Biochemist: The target is ribosomal RNA large subunit methyltransferase E from an Alphaproteobacteria bacterium.

Target sequence: MRNEKTRVKTAKGRKLSSTLWLKRQLNDPYVQRAKAEGFRSRAAYKLLEIDEKFKLLKAGAAVVDLGAAPGGWTQVAAQKQCRVVALDVLAMPPVPGASLVQMDFADDAAPQAIKAALGGKADVVLSDMAPNTIGHAATDHLRIMALVELAFAFACDVLEEGGSFAAKTWQGGAEAGVLAEIKRRFRSVRHVKPKASRADSAEMYIVAQGFRAGEA

Starting nanobody, numbered sequentially: QVQLVETGGGSVQAGDSLTLSCAASERIDEIFMLGWYRQVPGKEREPVAALRRYFKSRNYADSVEGRFTISRDNAKNTMYLRMSSLKPEDTAVYYCAALEREGYRSFELYWGQGTQVTVSS

Structure prediction before any mutation:
Amino acid sequence: MRNEKTRVKTAKGRKLSSTLWLKRQLNDPYVQRAKAEGFRSRAAYKLLEIDEKFKLLKAGAAVVDLGAAPGGWTQVAAQKQCRVVALDVLAMPPVPGASLVQMDFADDAAPQAIKAALGGKADVVLSDMAPNTIGHAATDHLRIMALVELAFAFACDVLEEGGSFAAKTWQGGAEAGVLAEIKRRFRSVRHVKPKASRADSAEMYIVAQGFRAGEA
Amino acid sequence: QVQLVETGGGSVQAGDSLTLSCAASERIDEIFMLGWYRQVPGKEREPVAALRRYFKSRNYADSVEGRFTISRDNAKNTMYLRMSSLKPEDTAVYYCAALEREGYRSFELYWGQGTQVTVSS
């Protein structure tokens, strides 16, 4: 399928890097596809690809989308007929078939709020969250792995036996302690770089399956 | 903002033991991750050991596992690194580090001033 390119109309008077950024956004085939298919962001295609490989999003599955706003991953899970709870401090436009719990996922009340919204434990916990980068690779990696660890701690509180956890991380440096803890609690832990991720990005995803609920 | 102060560095012989201390300005049991890093001149700081708020396991670099022990004393608000069977390759500046949550999606890494450990053969 041929993608239609969008010409930048207001380039006059702008700095070159600003114009190049706009051209990338307007000509990104996943951004164009998201608009055509009604997704709120190109991030939706990352989850579609992860689900194709790992089969996380089965109809009827209880799914939590952490840091969900603006809701691209929530839309994917809802379209897969999952029972979806989106969790964020930010509001977002409603997604048919999903509910929003507006709360910090690290709040002590969050696991119970999620279980109440789902009517039980979760089958899948998802996180596409990332911190802002500061340009120092080792520090940036430590910061995203801390966010992964915090999301993983939440997942341990709400996941059903056999459940799954998927989270954004960065290529280039494993925080061995966090990864070891995830490997202890799940039967399988894999890394994937979706095709929908930009090629010049260090973005990757951890996909952990087979949660061991009895291991506190 | 977390403030960290290391003490206990010095010069020792190979095979000796040494204990480093790190006093924290905030409650040590509420810090997201506490750790020790070390830096050899001309290289980046590398992790040595870590304590985590949410998990009981302690994490060690492969090069120090079985020889170093990280611990904390909540009443004294102090973290420790007990180093035994020291080797010349353990010679470095040792830094106490704290990783704290600063916002919904953000974490910040705080450092002490460092303390020199020198191990002679």
């Amino acid at each position: 399928m041929r993608n239609e390119k969008t010409r930048v109309k207001t380039a006059k008077g702008r700095k070159l890097s600003s114009t190049l950024w706009l051209k990338r956004q307007l000509n990104d085939p996943y951004v164009q596809r998201a608009k055509a298919e009604g997704f709120r962001s190109r991030a939706a295609y990352k989850l579609l690809e992860i689900d194709e490989k790992f089969k996380l999003l089965k109809a009827g599955a209880a799914v939590v989308d952490l840091g969900a706003a603006p809701g691209g991953w929530t839309q994917v899970a809802a379209q897969k007929q999952c029972r979806v709870v989106a969790l964020d401090v930010l509001a977002m436009p409603p997604v048919p078939g999903a509910s929003l719990v507006q709360m910090d996922f690290a709040d002590d009340a969050a696991p119970q709020a999620i279980k109440a919204a789902l009517g039980g434990k979760a089958d899948v916990v998802l996180s596409d969250m990332a911190p802002n980068t500061i340009g120092h690779a080792a520090t940036d990696h430590l910061r995203i792995m801390a966010l992964v660890e915090l999301a993983f701690a939440f997942a341990c509180d709400v996941l059903e036996e056999g459940g799954s956890f998927a989270a954004k991380t960065w290529q280039g440096g494993a925080e061995a302690g966090v990864l070891a803890e995830i490997k202890r609690r799940f039967r399988s832990v894999r890394h994937v770089k979706p095709k929908a991720s930009r090629a010049d990005s260090a973005e990757m995803y951890i996909v952990a399956q087979g949660f061991r609920a009895g291991e506190a | 903002q977390v403030q960290l102060v290391e003490t206990g560095g010095g010069s020792v012989q190979a095979g000796d033991s040494l204990t480093l201390s790190c006093a924290a300005s905030e409650r040590i049991d509420e810090i997201f991750m506490l750790g020790w890093y070390r830096q050899v001149p001309g290289k980046e700081r590398e992790p040595v050991a870590a304590l985590r708020r949410y998990f009981k396991s302690r994490n060690y670099a492969d090069s120090v596992e079985g020889r170093f022990t990280i611990s904390r004393d909540n009443a004294k608000n102090t973290m420790y690194l007990r180093m035994s069977s020291l080797k010349p390759e353990d010679t470095a500046v040792y830094y106490c580090a704290a990783l704290e949550r600063e916002g919904y999606r953000s974490f910040e890494l705080y450092w002490g001033q460092g303390t020199q450990v020198t191990v002679s053969s």

Structural biologist: All structures and binding changes here are computed predictions, not measurements.

Biochemist: In the first round, how does Y to K at position 104 alter the way the binder recognises the target?

Structural biologist: Predicted recognition worsens. This CDR3 tyrosine lies against the target's D88, V89, D104, F105 and M129, while lysine keeps only V89. A broad ring apparently suits this patch better than a positive charge, despite the nearby acids.

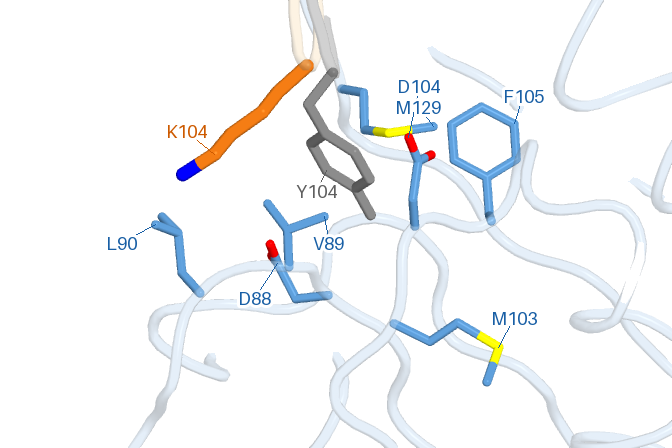
Y to K at position 104 near target D88, V89 and F105, with the old side chain gray, the new orange and target residues blue. Only one of the repeated predictions is pictured each time, with dashes for its possible hydrogen bonds; the text goes by what most predictions agree on, which may be fewer bonds.

Biochemist: Would F to H at position 55 make the binder better?

Structural biologist: Probably not; it looks worse. In CDR2, histidine hydrogen-bonds to target E149 and reaches G177, but gives up phenylalanine's contacts with F152 and A153. Binder S57 also loses its hydrogen bond to target E181. This site may prefer a nonpolar side chain.

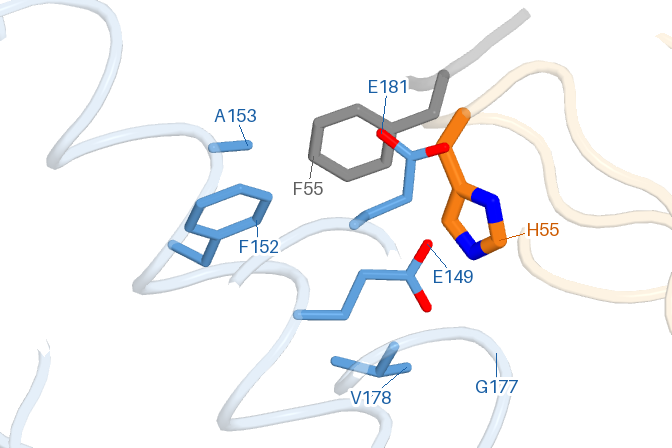
F to H at position 55, near target E149, F152 and E181.

Biochemist: Is binding worse or better with F to V at position 107?

Structural biologist: Much worse, as modelled. Valine keeps this CDR3 residue's backbone hydrogen bond to target R143 and still touches R143, A146 and L147. Some CDR2 contacts disappear, so the ring's bulk may help seat the binder.

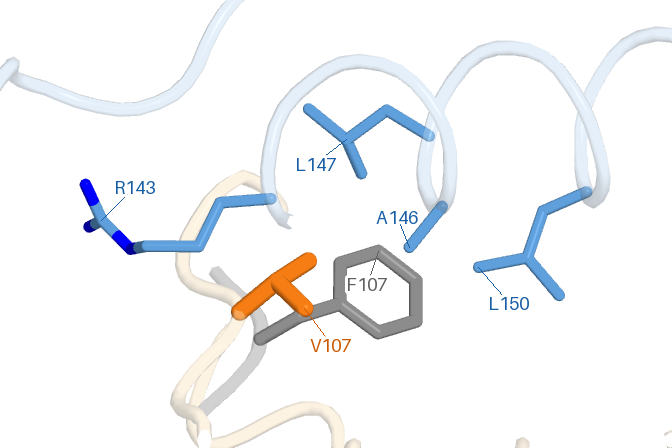
F to V at position 107, near target R143, A146 and L147.

Biochemist: Will R to V at position 101 let the binder engage the target more strongly?

Structural biologist: No, far less strongly in the prediction. The CDR3 arginine forms a salt bridge with target D104 and leans on L150. Valine, short and neutral, makes no lasting contact, and new hydrogen bonds elsewhere in the loop seemingly cannot compensate.

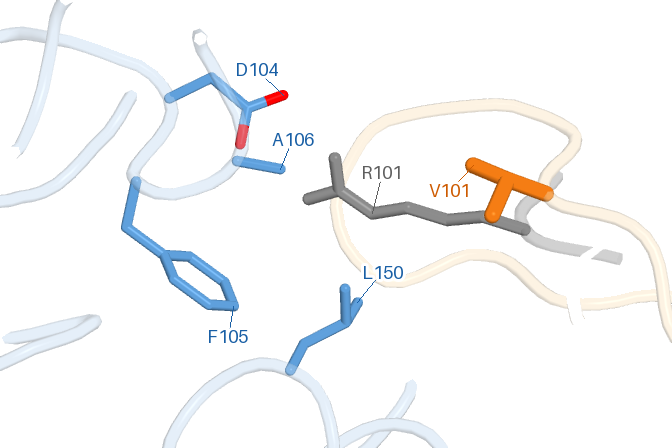
R to V at position 101, near target D104 and L150.

Biochemist: Is L to W at position 99 an improvement over the reference, still our starting design?

Structural biologist: No, it's a large predicted step backward. This CDR3 leucine only grazes target L142 and A146, whereas tryptophan presses against L142 and R143. The added contact doesn't explain the decline; perhaps the ring is too bulky here.

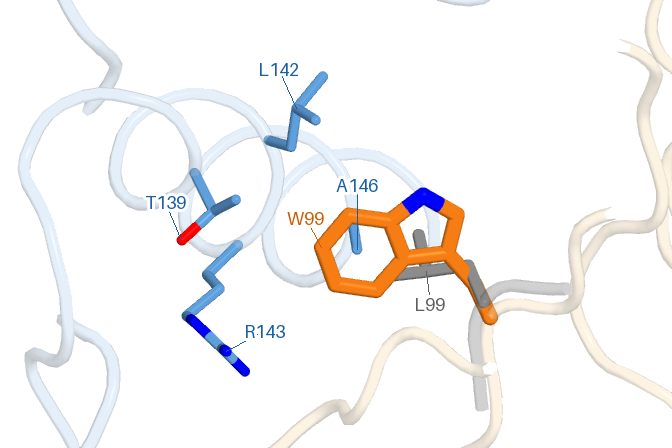
L to W at position 99, near target L142 and R143.

Biochemist: How does F to I at position 55 affect recognition?

Structural biologist: Predicted recognition improves, making this the new reference. Isoleucine trades target F152 and A153 for V178, keeping E149 and E181, while binder R52 settles against target E175 and V178. Given histidine's result, a compact, nonpolar side chain seems to fit best.

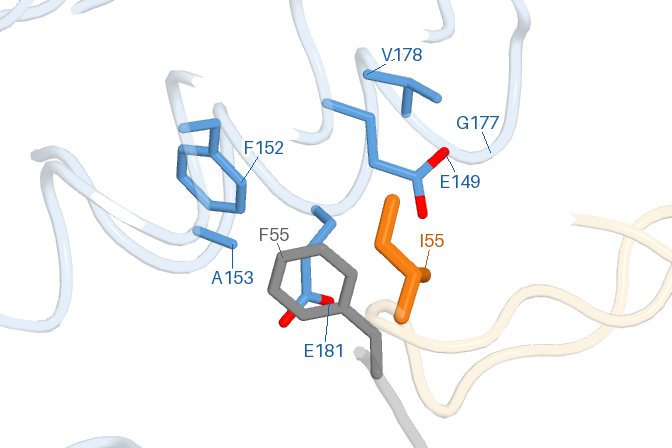
F to I at position 55, near target E149, V178 and E181.

Biochemist: Would Y to L at position 104 help?

Structural biologist: Probably not; it looks worse. Leucine retains target V89 and F105 but misses D88, D104 and M129. Like lysine, it covers less of the patch than tyrosine, suggesting that hydrophobicity alone is insufficient.

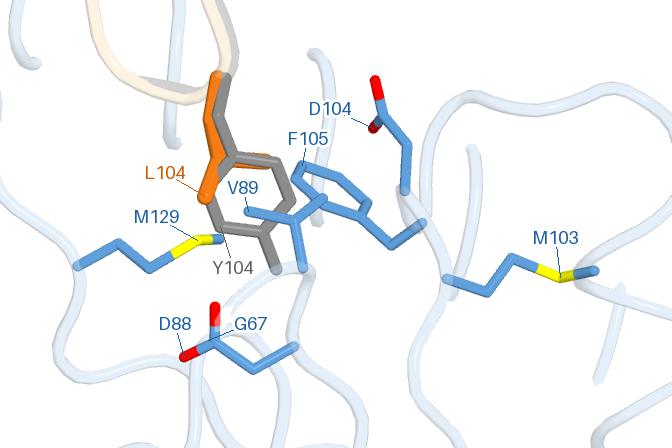
Y to L at position 104, near target V89, F105 and M129.

Biochemist: Is binding worse or better with R to F at position 52?

Structural biologist: Far worse, by prediction. The CDR2 arginine forms salt bridges with target E149 and E175 and touches V178. Phenylalanine merely rests against E149, plausibly leaving those acids short of a positive partner.

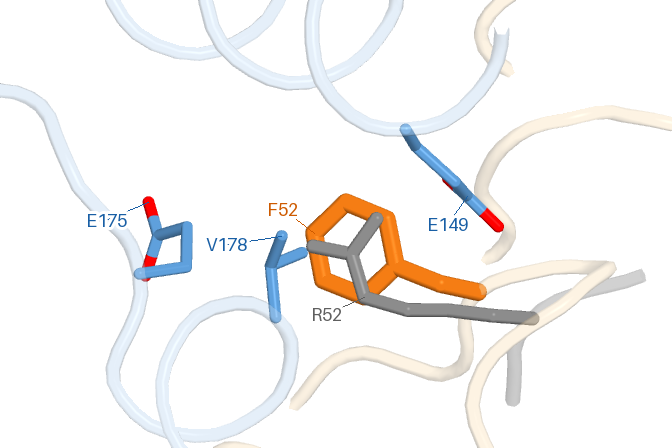
R to F at position 52, near target E149, E175 and V178.

Biochemist: Will R to K at position 52 strengthen engagement?

Structural biologist: No, it is expected to weaken. Lysine preserves the salt bridges but loses the packing against target E175 and V178. In this reference, arginine's broader tip may add something beyond charge.

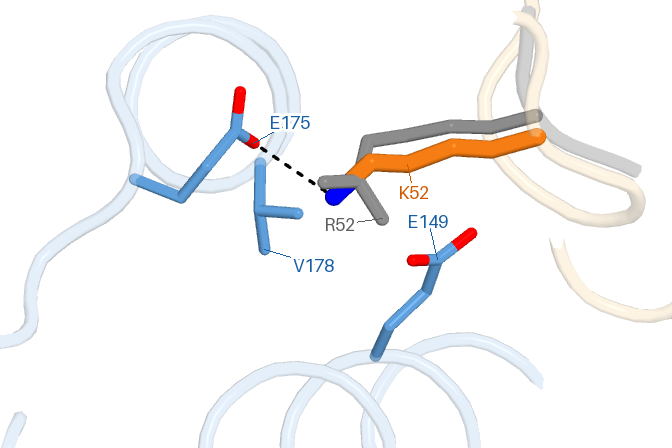
R to K at position 52, near target E149, E175 and V178.

Biochemist: With I55 now in the binder, is F to V at position 107 an improvement?

Structural biologist: No, a predicted step backward. Valine again keeps the backbone hydrogen bond and the contacts with target A146 and L147, even adding R143, while binder F32 loses target E149. These changes offer no clear explanation, though size may matter.

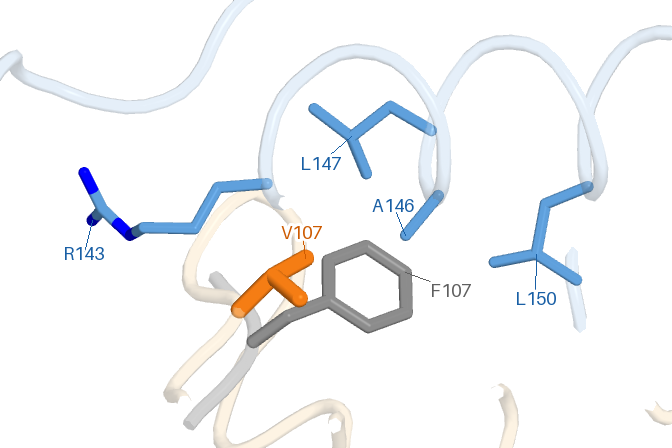
F to V at position 107, near target R143, A146 and L147.

Biochemist: What does E to V at position 102 do to recognition?

Structural biologist: It improves in the prediction, and the reference takes on V102. Neither side chain at this CDR3 position touches the target consistently, so contacts cannot explain the gain.

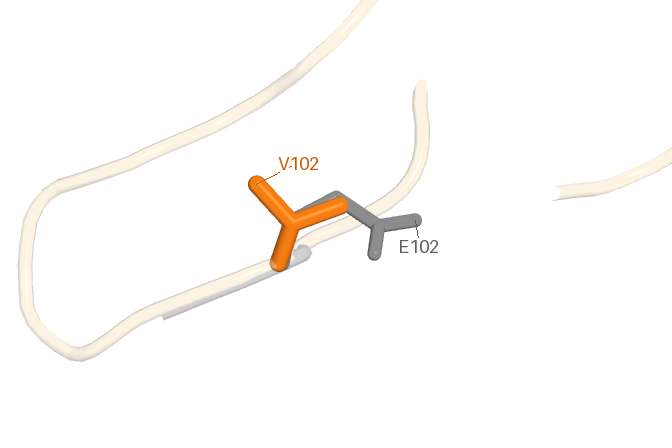
E to V at position 102, with no target residue close enough to be drawn.

Biochemist: Would Y to D at position 54 make a better binder?

Structural biologist: Probably not; it looks worse. The CDR2 tyrosine lies against target E149, L150 and A153, with its backbone hydrogen-bonded to E149. Aspartate loses all this and puts a negative charge beside E149, which likely repels it. Binder R105 also loses its salt bridge to target D88.

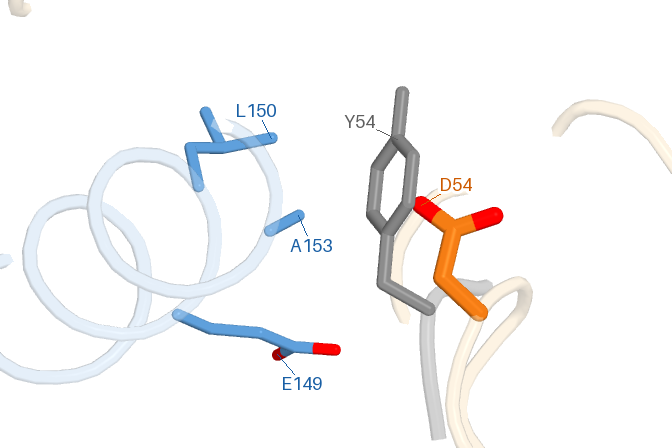
Y to D at position 54, near target E149, L150 and A153.

Biochemist: Is binding worse or better with F to Q at position 32?

Structural biologist: Better, as computed, so this becomes the reference. In CDR1, glutamine keeps phenylalanine's contacts with target A146 and L150 and hydrogen-bonds to E149, as the backbone of binder R53 now does too. An amide probably suits that acid better than a nonpolar ring.

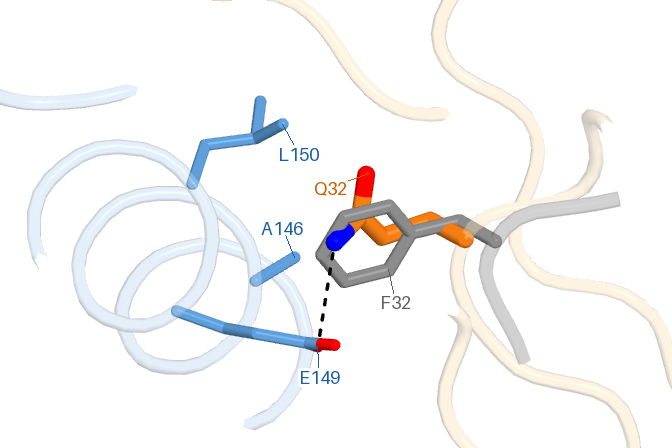
F to Q at position 32, near target A146, E149 and L150.

Biochemist: On this reference, will R to K at position 52 give stronger engagement?

Structural biologist: No, predicted binding is about as strong, and arginine stays. Lysine keeps the salt bridge to target E175 but loses the one to E149, along with the V178 contact. Perhaps binder Q32, now partnering E149, makes the replacement easier to tolerate.

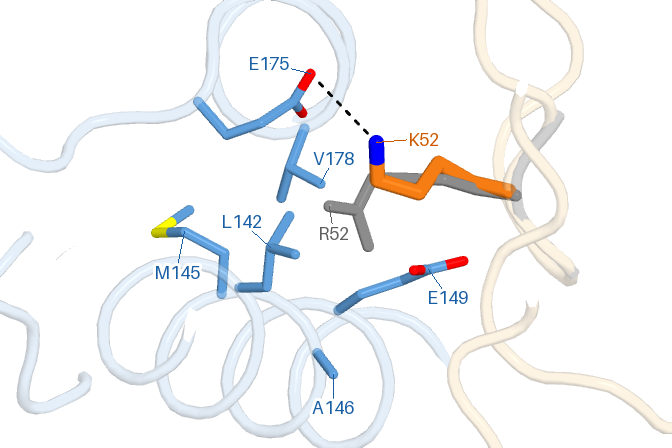
R to K at position 52, near target E149, E175 and V178.

Biochemist: Is R to K at position 105 an improvement over the reference?

Structural biologist: No, it's predicted to be on par, so it isn't kept. In CDR3, lysine loses arginine's salt bridge to target D88 and hydrogen bond to the G67 backbone, but still touches M129 and L147. Those polar links appear dispensable.

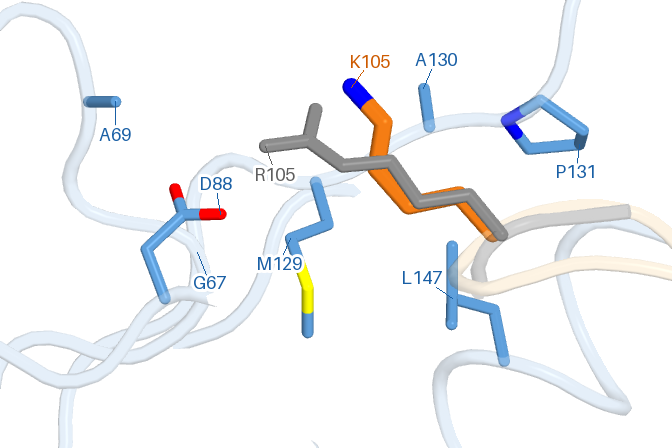
R to K at position 105, near target G67, D88 and M129.

Biochemist: How does T in place of arginine, R to T at position 105, alter recognition?

Structural biologist: Predicted recognition is essentially unchanged, and the reference stands. Threonine also keeps target M129 and L147 without the polar links, suggesting that neither length nor charge is essential here.

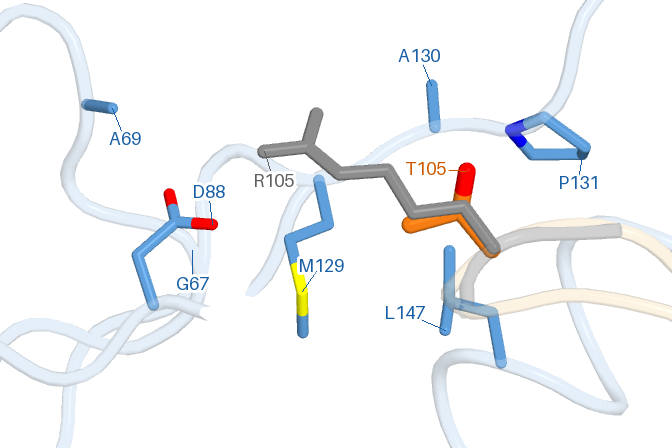
R to T at position 105, near target D88, M129 and L147.

Biochemist: Which design is best overall?

Structural biologist: The one combining F to I at position 55, E to V at position 102 and F to Q at position 32. It has a confidently modelled interface and is predicted to bind far better than the start.

Final sequence: QVQLVETGGGSVQAGDSLTLSCAASERIDEIQMLGWYRQVPGKEREPVAALRRYIKSRNYADSVEGRFTISRDNAKNTMYLRMSSLKPEDTAVYYCAALERVGYRSFELYWGQGTQVTVSS

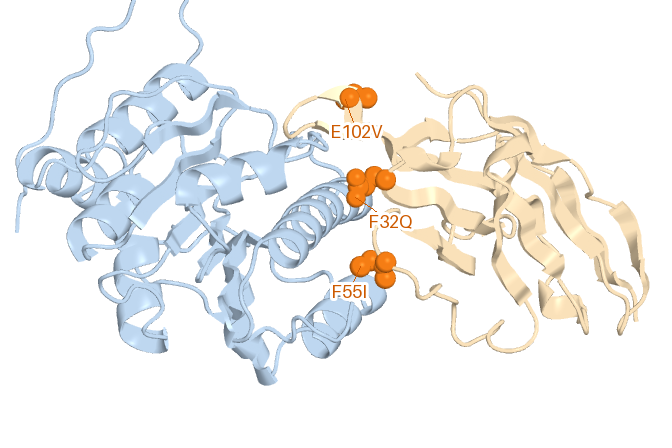
The whole final complex, with the target pale blue, the binder pale orange and side chains that differ from the start as orange spheres.

Biochemist: What does this target want from a binder?

Structural biologist: The predictions favor positive or hydrogen-bonding partners for its acids. Target E149 and E175 suit arginine at binder position 52, with lysine matching it only in the later background. E149 also suits glutamine at binder position 32, and target D104 suits arginine at 101.

They also favor the binder's aromatic rings at Y54, Y104 and F107: the first and last lie along the target helix bearing A146 and L150, while Y104 covers the patch around target V89 and F105. Binder position 55 does best with nonpolar isoleucine, and 102 prefers valine to glutamate for unclear reasons. Position 105 tolerates lysine or threonine.

The changes to avoid, by these predictions, are removing the binder's positive charge at 52 or 101, replacing the rings at 104 or 107 with the non-aromatic side chains tried, and introducing aspartate at 54, histidine at 55 or tryptophan at 99.